# A nanobody against the helix and strand of a monooxygenase

A binder at this site has to satisfy several kinds of chemistry at once. A helix mixes charged side chains with nonpolar patches, a neighbouring strand offers backbone hydrogen-bonding groups, and the N-terminal segment carries both polar and aliphatic residues. Covering any polar group costs it its water, so the binder must supply a partner in return.

The target is an antibiotic biosynthesis monooxygenase from Gammaproteobacteria: MSQILKNLPVGSYAVIFPSISSGVDEEGHEKMLAELYGRVQEIEGFLGLESAPGSPFKLAVAYFDSLESINTWRQNSKHIAAKEKARSTWLEDWQIRICRIEDIYGK

The starting binder is a nanobody (VHH): QVQLQESGGGLEQPGGSLRLSCATSGVTVRIEFRGWYRQAPGKQRELVATFWKSGIIVYADFVEGRFTISRDNAKNTVYLQMNGLRPEDTAVYYCHAHLAVGDSPLPTNYWGQGTQVTVSS

Structure prediction before any mutation:
């Protein structure tokens, strides 16, 4: 059940990852995503993740306390991304957008 | 709230075996995955293995088939069978549970207190 994170501070960072699935090798893709989700827990500044599951379009947002934490994640995920051949198999299109949160309101 | 209790650590010889246990109590229905991470002095915490609600299992590359993660849903317990232990496996091993984000303001990540594994050199 997807829900909204409640503990984000103003000034934290959002790493926004829209993607379009190719439909090929969905089992391998799920395993790679599971590895990435497990590895991101290694990052002290990781604050959480929200996602809207779907096919073919998927949207995930990972939250970090700083650009330094994002950079650490980028370096740690580099060897996983060395499987880029597999990423091009799973995704027709994708983008990463790194944003700083300037204000939070709602409920 | 979720509470995690590790056990099973200790001192072993190279090539020996240990079985770590992590009992989970509290509201467990929202757990997406549980797993084991380790941290040696002066190093970052690193993934060892995760067991997902879906059945997917992920191992770190350094495990090299030596460790097996398993679960007993009736006991809400996750295990790590560690065979072929090496001195570089020496670390504090932490149980971890990641919960789906809910309506609650409670954290989505829970960690145990850790259990020490020491492999003599």
């Amino acid at each position: 059940m997807s829900q909204i994170l409640k503990n984000l501070p103003v000034g934290s960072y959002a790493v926004i990852f829209p993607s379009i699935s190719s439909g090929v090798d969905e089992e391998g893709h799920e395993k790679m995503l599971a590895e990435l989700y497990g590895r991101v827990q290694e990052i002290e500044g990781f604050l959480g993740l929200e996602s809207a599951p779907g096919s073919p379009f998927k949207l995930a947002v990972a939250y970090f306390d700083s650009l330094e934490s994002i950079n650490t994640w980028r370096q740690n995920s580099k060897h996983i991304a060395a499987k880029e051949k597999a990423r091009s198999t799973w995704l027709e299109d994708w983008q990463i957008r790194i944003c700083r949160i300037e204000d939070i309101y709602g409920k | 709230q979720v509470q995690l209790q590790e056990s099973g650590g200790g001192l072993e010889q190279p090539g020996g075996s240990l079985r770590l246990s992590c009992a989970t109590s509290g509201v467990t229905v929202r757990i997406e995955f549980r797993g084991w991470y380790r941290q040696a002095p002066g190093k970052q915490r690193e993934l060892v293995a995760t067991f997902w609600k879906s059945g997917i299992i992920v191992y770190a590359d350094f495990v090299e088939g030596r460790f097996t993660i398993s679960r007993d849903n009736a006991k809400n317990t996750v295990y790590l069978q560690m065979n072929g232990l090496r001195p570089e496996d020496t670390a504090v091993y932490y149980c971890h549970a990641h919960l789906a984000v809910g309506d609650s303001p409670l954290p989505t990540n829970y960690w145990g207190q850790g259990t020490q594994v020491t492999v003599s050199s």

All structures and effects described here come from computation, and none has been measured in an experiment. Residues are numbered sequentially along each chain, without an antibody numbering scheme. Each mutant is made from, and compared with, the best design so far, called the incumbent.

At the start, binder W52, I56 and V58 in CDR2, together with framework Y37 and L47, lie against the target helix from E30 to E42. In CDR3, binder H96 meets target Q41, and binder V101 meets target Q3. Both chains have a tyrosine at position 37.

## CDR3 and CDR1 beside the target strand

With the CDR3 mutation P107M, predicted affinity increases. The binder's proline has no steady contact, whereas methionine forms a backbone-to-backbone hydrogen bond with target S51 and packs against target P53. Proline lacks an amide hydrogen, so replacing it plausibly helps the loop pair with the strand. The pose also shifts: binder F33 reaches target Y37, while binder H98 rests on target L49 and hydrogen-bonds to S51. This mutant becomes the incumbent.

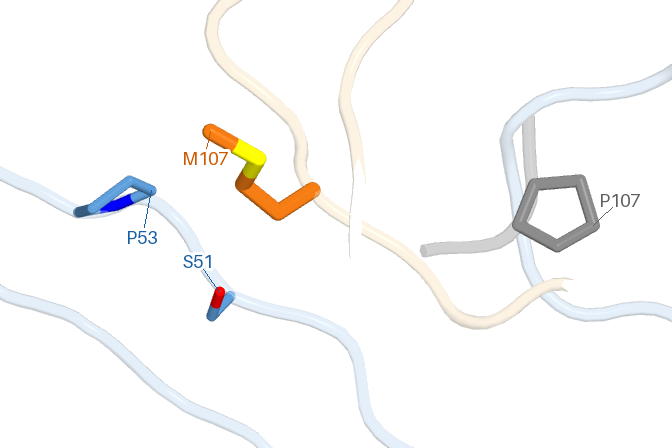
P107M near target S51 and P53, with the old binder laid onto the new pose, the old side chain gray, the new one orange and target residues blue. The close-ups each come from a single predicted structure, whose polar contacts are dashed; the discussion ignores those that don't recur across predictions.

The next mutant combines E32Y in CDR1 with T108V in CDR3, and predicted affinity rises sharply. Binder E32 only grazes target S51 and P53, but tyrosine lies against target Y37 and P53, both natural partners for an aromatic ring. Valine turns the threonine's marginal contacts into packing on target I4, L5 and E50.

Elsewhere, binder H96 gains a hydrogen bond to target Q41, binder N109 to the backbone of target L49, and binder Y110 to the backbone of target S2, while binder V101 loses one to target Q3. Better nonpolar packing is a likely reason for the gain, though the credit cannot be divided between the mutations. Both are carried forward.

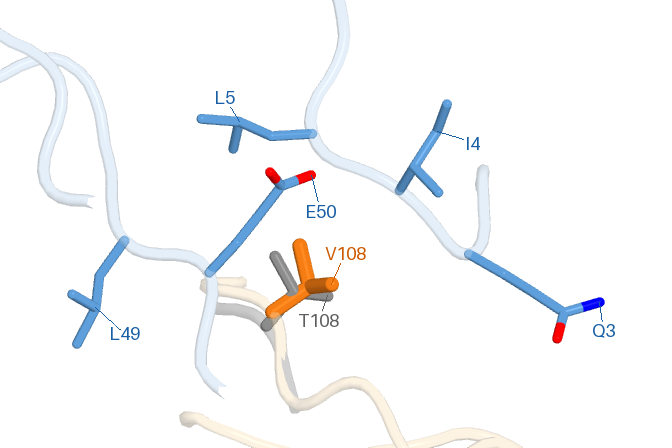
T108V with target Q3, I4, L5, L49 and E50.

P105E, also in CDR3, sends computed binding far down. Binder P105 merely brushes target S51, A52 and P53, yet the glutamate mutant cannot be placed reliably on the target. Such light contacts do not explain the result. Proline stays.

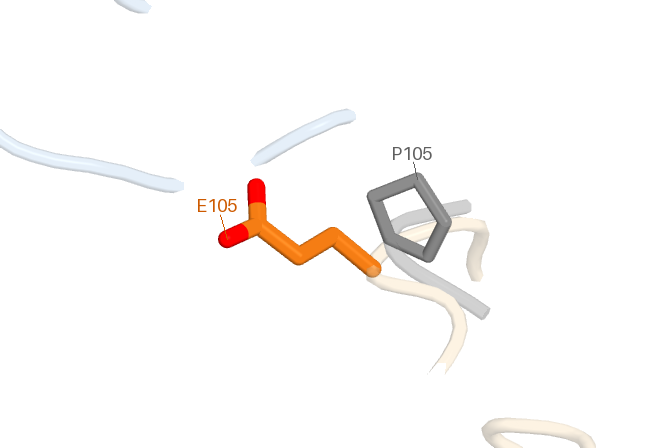
P105E laid onto the incumbent's pose, with no target residue near enough to draw.

## The rings facing target Y37 and P53

When CDR1 receives F33G, predicted affinity falls steeply. Binder F33 sits against target Y37, and with glycine there is no trustworthy pose. Removing the whole side chain probably leaves a gap and makes the loop more flexible. The incumbent stands.

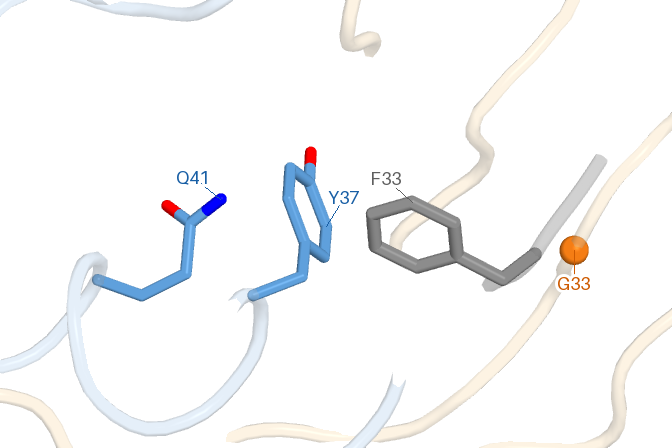
F33G with target Y37 and Q41.

Pairing Y32F in CDR1 with H96N in CDR3 makes the modelled interface deteriorate severely. In the incumbent, binder Y32 covers target Y37 and P53, and binder H96 both packs on and hydrogen-bonds to target Q41. The mutations look conservative, but they remove a hydroxyl and an imidazole ring, and the mutant's placement is uncertain. Either could be responsible, and neither is kept.

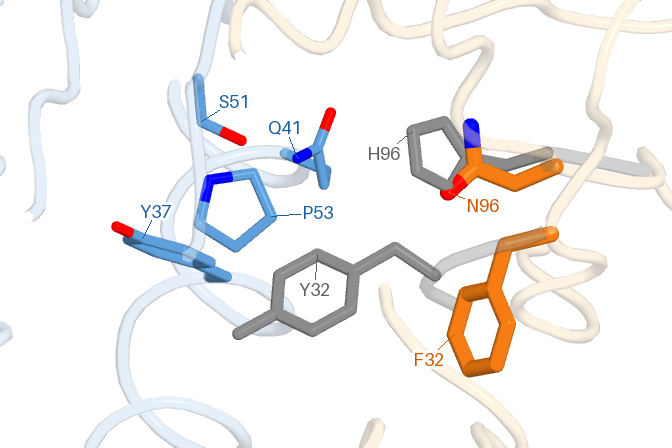
Y32F and H96N laid onto the incumbent's pose, with target Y37, Q41, S51 and P53.

Predicted affinity is much lower for I56H in CDR2 together with M107Y in CDR3. Binder I56 ordinarily lies on target E30 and K31, whose side chains have nonpolar stems, and binder M107 joins target S51 and P53. No dependable pose emerges. Rigid rings may fit poorly in place of these aliphatic chains, although the pair cannot show which position objects. Both are dropped.

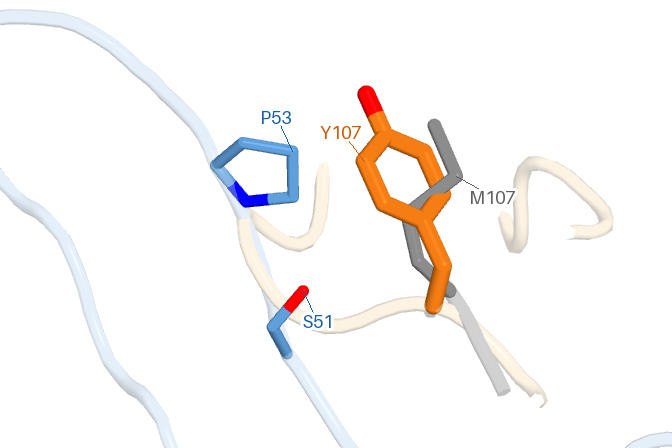
M107Y laid onto the incumbent's pose, with target S51 and P53.

## Along the N-terminal segment, strand and helix

L106F in CDR3 causes a large decrease in predicted affinity. Binder L106 fits against target I4 and E50, while phenylalanine makes only glancing contact with target Q3 and S51. Both side chains are hydrophobic, so the difference is probably one of shape, with the flat ring unable to sit where the branched chain does. Leucine is retained.

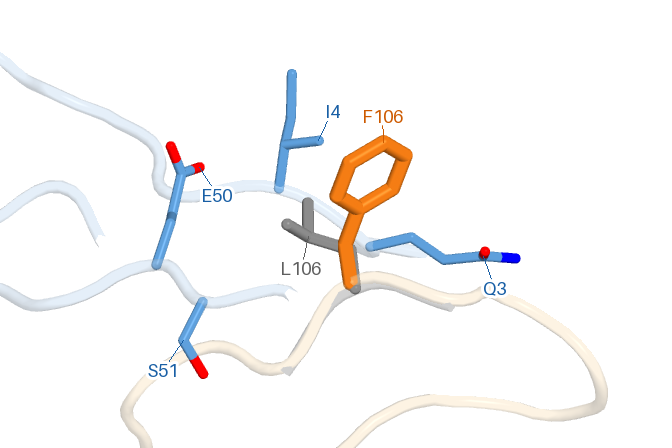
L106F with target Q3, I4, E50 and S51.

With F33L in CDR1 and N109D in CDR3, computed binding goes down heavily. The mutant changes the binder ring that meets target Y37. It also puts a charge at binder 109, where asparagine hydrogen-bonds to target Q41, packs on target L49 and pairs with its backbone. The resulting complex is too uncertain to interpret or to assign blame, and the incumbent remains.

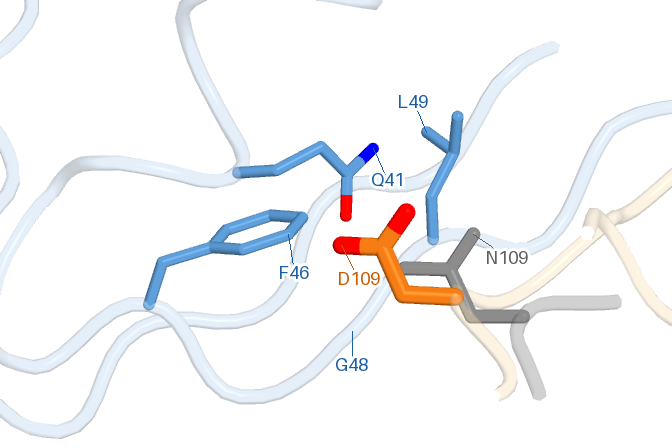
N109D laid onto the incumbent's pose, with target Q41, F46, G48 and L49.

The modelled interface deteriorates greatly under Y32H in CDR1 plus W52F in CDR2. Binder Y32 spans target Y37 and P53, and binder W52 covers target L33, A34 and Y37. Both replacements are smaller rings, and the mutant finds no convincing position. Reduced coverage around target Y37 is a reasonable inference for the pair, which is discarded.

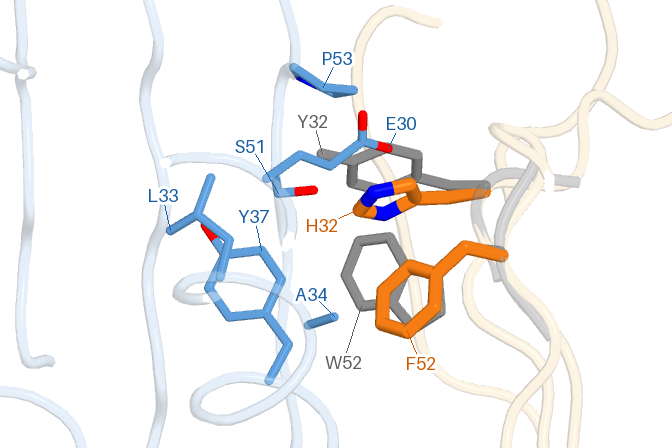
W52F and Y32H laid onto the incumbent's pose, with target E30, L33, A34, Y37, S51 and P53.

On its own, V108S in CDR3 leaves predicted affinity far lower. Serine gives up valine's packing on target I4, L5 and E50 for a hydrogen bond to the backbone of target Q3. Binder Y37 also loses its packing on target G38, and binder Y110 its bond to target S2. A small polar group seems a poor substitute for nonpolar bulk here, so valine stays.

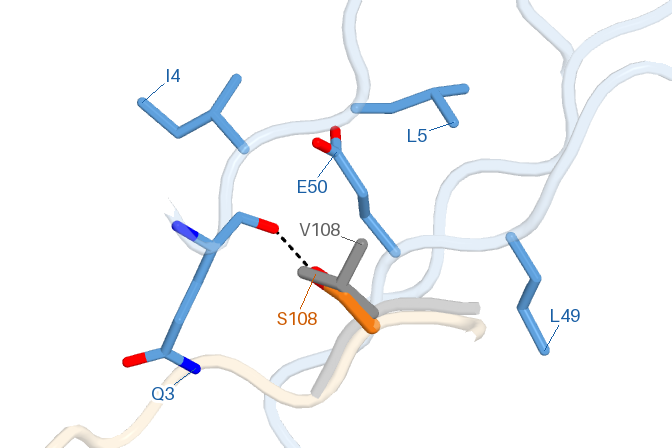
V108S with target Q3, I4, L5, L49 and E50.

## Target E30, Q41 and Y37 on the helix

For S54H in CDR2 combined with H96N in CDR3, predicted affinity decreases strongly. Binder S54 hydrogen-bonds to target E30, but histidine there has no lasting contact. Asparagine at binder 96 scarcely reaches target Q41, which the original histidine holds closely. Binder K53 gains a salt bridge to target E30, yet binder Y32, L106 and Y110 lose contacts with target P53, E50 and S2, respectively.

Neither mutation is adopted. Both mutants containing H96N fare badly, which casts suspicion on it without isolating its effect.

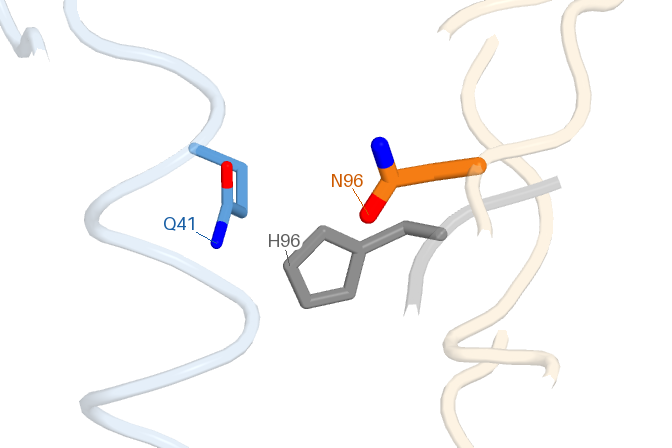
H96N with target Q41.

F33L in CDR1 is next tried with V101I in CDR3, and predicted affinity falls a long way. Binder F33 and V101 rest on target Y37 and Q3, respectively, and the mutant has no reliable pose. F33L is common to this mutant and the one with N109D, so losing the ring is a plausible shared cause, although leucine is never tested alone. The incumbent is unchanged.

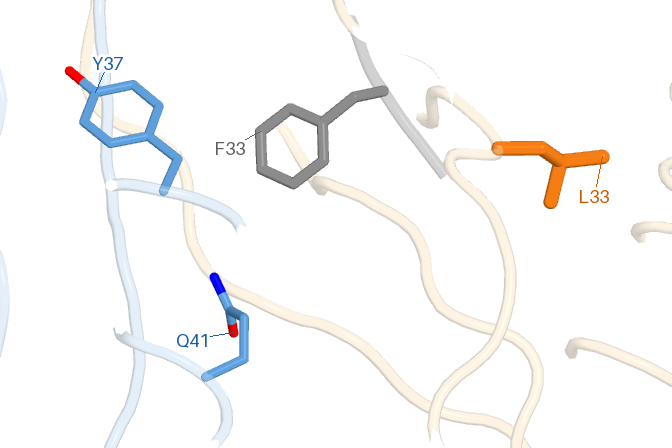
F33L laid onto the incumbent's pose, with target Y37 and Q41.

Changing adjacent CDR1 residues with Y32K and F33V makes computed binding go down. Lysine keeps none of the tyrosine's steady contacts with target Y37 and P53, but valine still touches target Y37. Binder H96 and H98 now pack on that tyrosine too, with H96 adding a hydrogen bond, while H98 leaves target E50.

This rearrangement may explain why the loss is milder than for other mutants at these positions. A ring at binder 33 is evidently not essential for a pose, but the incumbent keeps both aromatics.

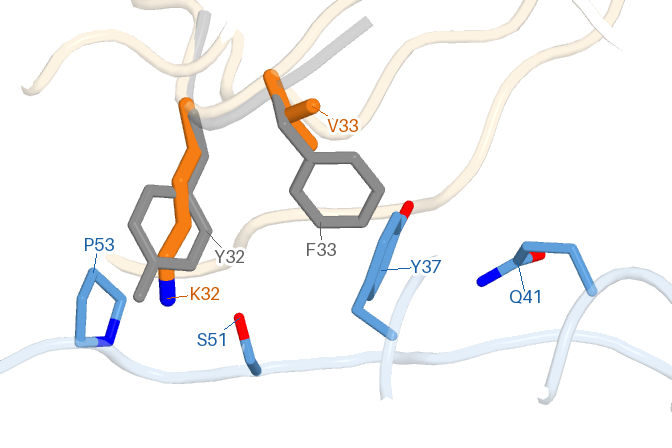
Y32K and F33V with target Y37, Q41, S51 and P53.

## The CDR3 stretch from 105 to 109

Predicted affinity is far lower when M107Q and N109V are introduced together. In the incumbent, these binder positions pair with the backbones of target S51 and L49, and the mutant cannot be positioned with confidence. Both new residues could still make backbone bonds in principle, which points to the side chains. Glutamine is more polar beside target P53, and valine cannot hydrogen-bond to target Q41. Their effects are not separated, and neither is kept.

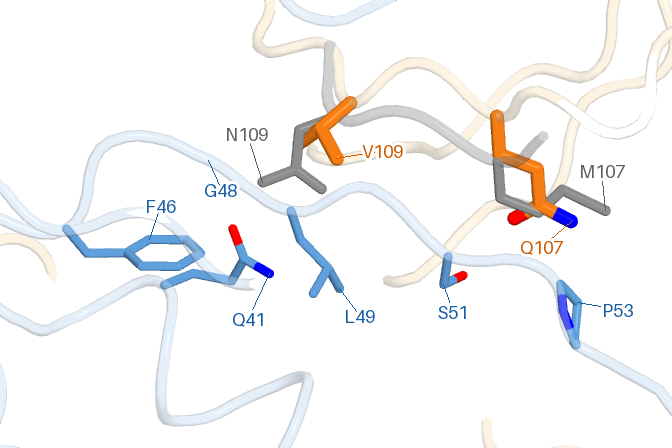
N109V and M107Q laid onto the incumbent's pose, with target Q41, F46, G48, L49, S51 and P53.

With R34M in CDR1 and N109D in CDR3, the modelled interface improves. Neither arginine nor methionine at binder 34 makes steady contact with the target. Aspartate preserves the asparagine's interactions with target Q41 and L49, and adds packing on target G48 and a further hydrogen bond to the L49 backbone.

The carboxylate seems well supplied with partners, but an indirect contribution from M34 cannot be excluded. The result also shows that D109 can be accommodated, adding to the suspicion on F33L in their earlier pairing. This mutant becomes the incumbent.

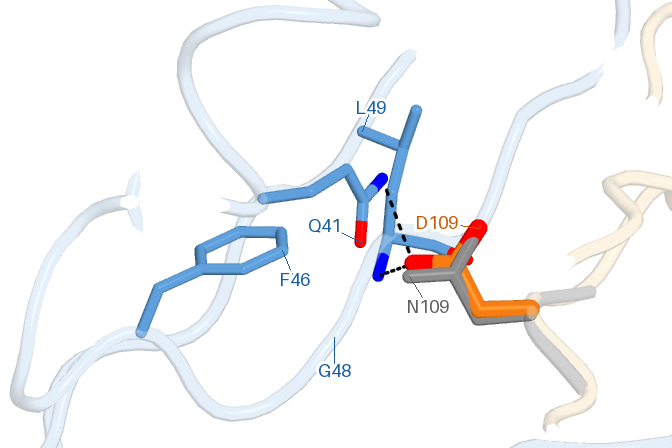
N109D with target Q41, F46, G48 and L49.

T28K in CDR1 together with P105E in CDR3 leaves predicted affinity essentially unchanged. Binder 28 has no stable contact before or after, and glutamate at binder 105 skims target S51, A52 and P53 just as proline does. P105E was very costly alone in the previous incumbent, so its effect appears to depend on the surrounding sequence in a way the contacts do not reveal. The mutations are not carried forward.

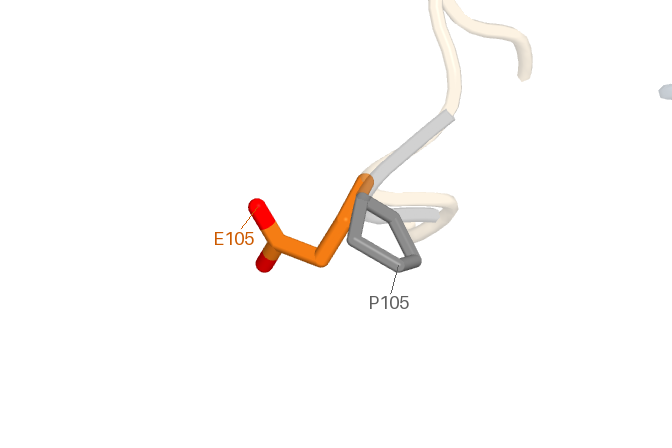
P105E, with no target residue within drawing range.

After L106Q in CDR3, predicted affinity falls. Glutamine still packs on target E50 and adds a hydrogen bond to the backbone of target Q3, but it loses leucine's contact with target I4. Binder V101, V108 and Y110 also gain contacts with target Q3, apparently without making up the difference. Phenylalanine lost I4 as well, suggesting that this nonpolar contact matters. Leucine remains.

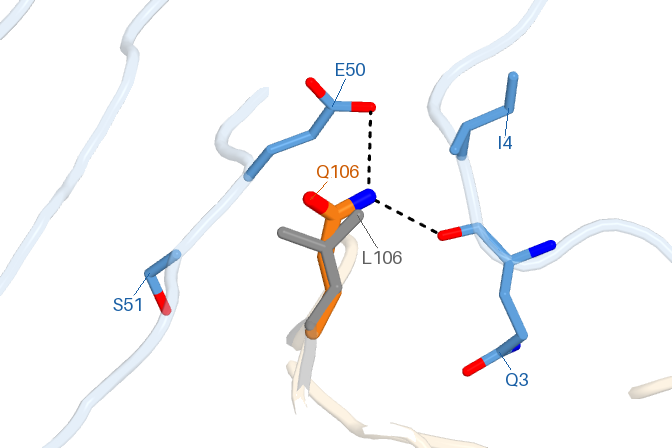
L106Q with target Q3, I4, E50 and S51.

Combining V108L and D109S in CDR3 brings computed binding down sharply. Leucine keeps valine's packing on target I4 and L5 and extends it to Q3 and E50. Serine, however, hardly touches target Q41 and L49, and the aspartate's hydrogen bonds disappear. Binder H98 also loses target E50, and binder Y110 its bond to target S2. The loss at 109 is the more visible explanation, though the larger leucine could also displace the loop. Both are set aside.

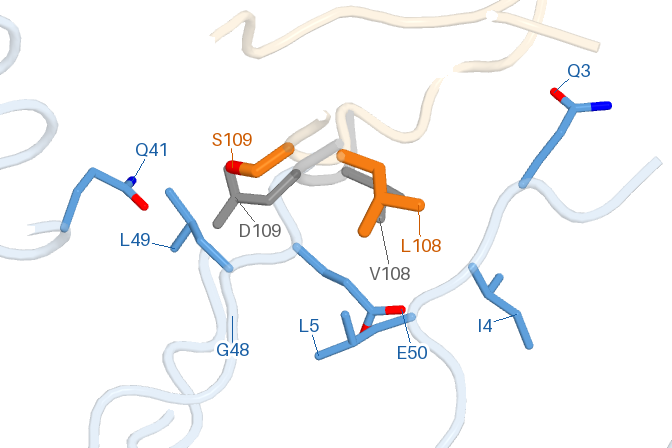
V108L and D109S with target Q3, I4, L5, Q41, G48, L49 and E50.

## The whole interface

The best design carries E32Y, R34M, P107M, T108V and N109D. Its predicted affinity is far higher than that of the starting nanobody, and its interface is modelled with confidence.

Its sequence is: QVQLQESGGGLEQPGGSLRLSCATSGVTVRIYFMGWYRQAPGKQRELVATFWKSGIIVYADFVEGRFTISRDNAKNTVYLQMNGLRPEDTAVYYCHAHLAVGDSPLMVDYWGQGTQVTVSS

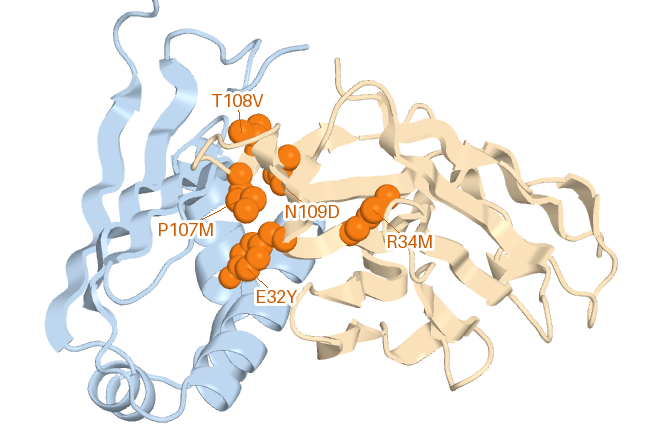
The final complex, with the target pale blue, the binder pale orange and the side chains that differ from the start as orange spheres.

The predictions favor a CDR3 that follows the target strand, with backbone hydrogen bonds from binder 107 to target S51 and from binder 109 to target L49. Methionine suits 107, next to target P53. At 109, aspartate or asparagine can also reach target Q41, and aspartate is preferred when accompanied by M34. Target I4 and L5 call for aliphatic partners, best supplied here by binder L106 and V108.

On the helix, the predictions favor surrounding target Y37 with binder Y32, F33 and W52, and keeping binder H96 against target Q41. Binder S54 and I56 cover the end near target E30, while framework Y37 and L47 hold the end near target E42. Apart from F33, the support for these choices comes from paired mutations or modelled contacts alone.

The changes to avoid, by these predictions, are proline at binder 107, glycine at 33, phenylalanine at 106 and polar replacements at 106 or 108. Beside the target's N-terminal segment, a new hydrogen bond does not appear to repay the loss of well-fitted nonpolar packing.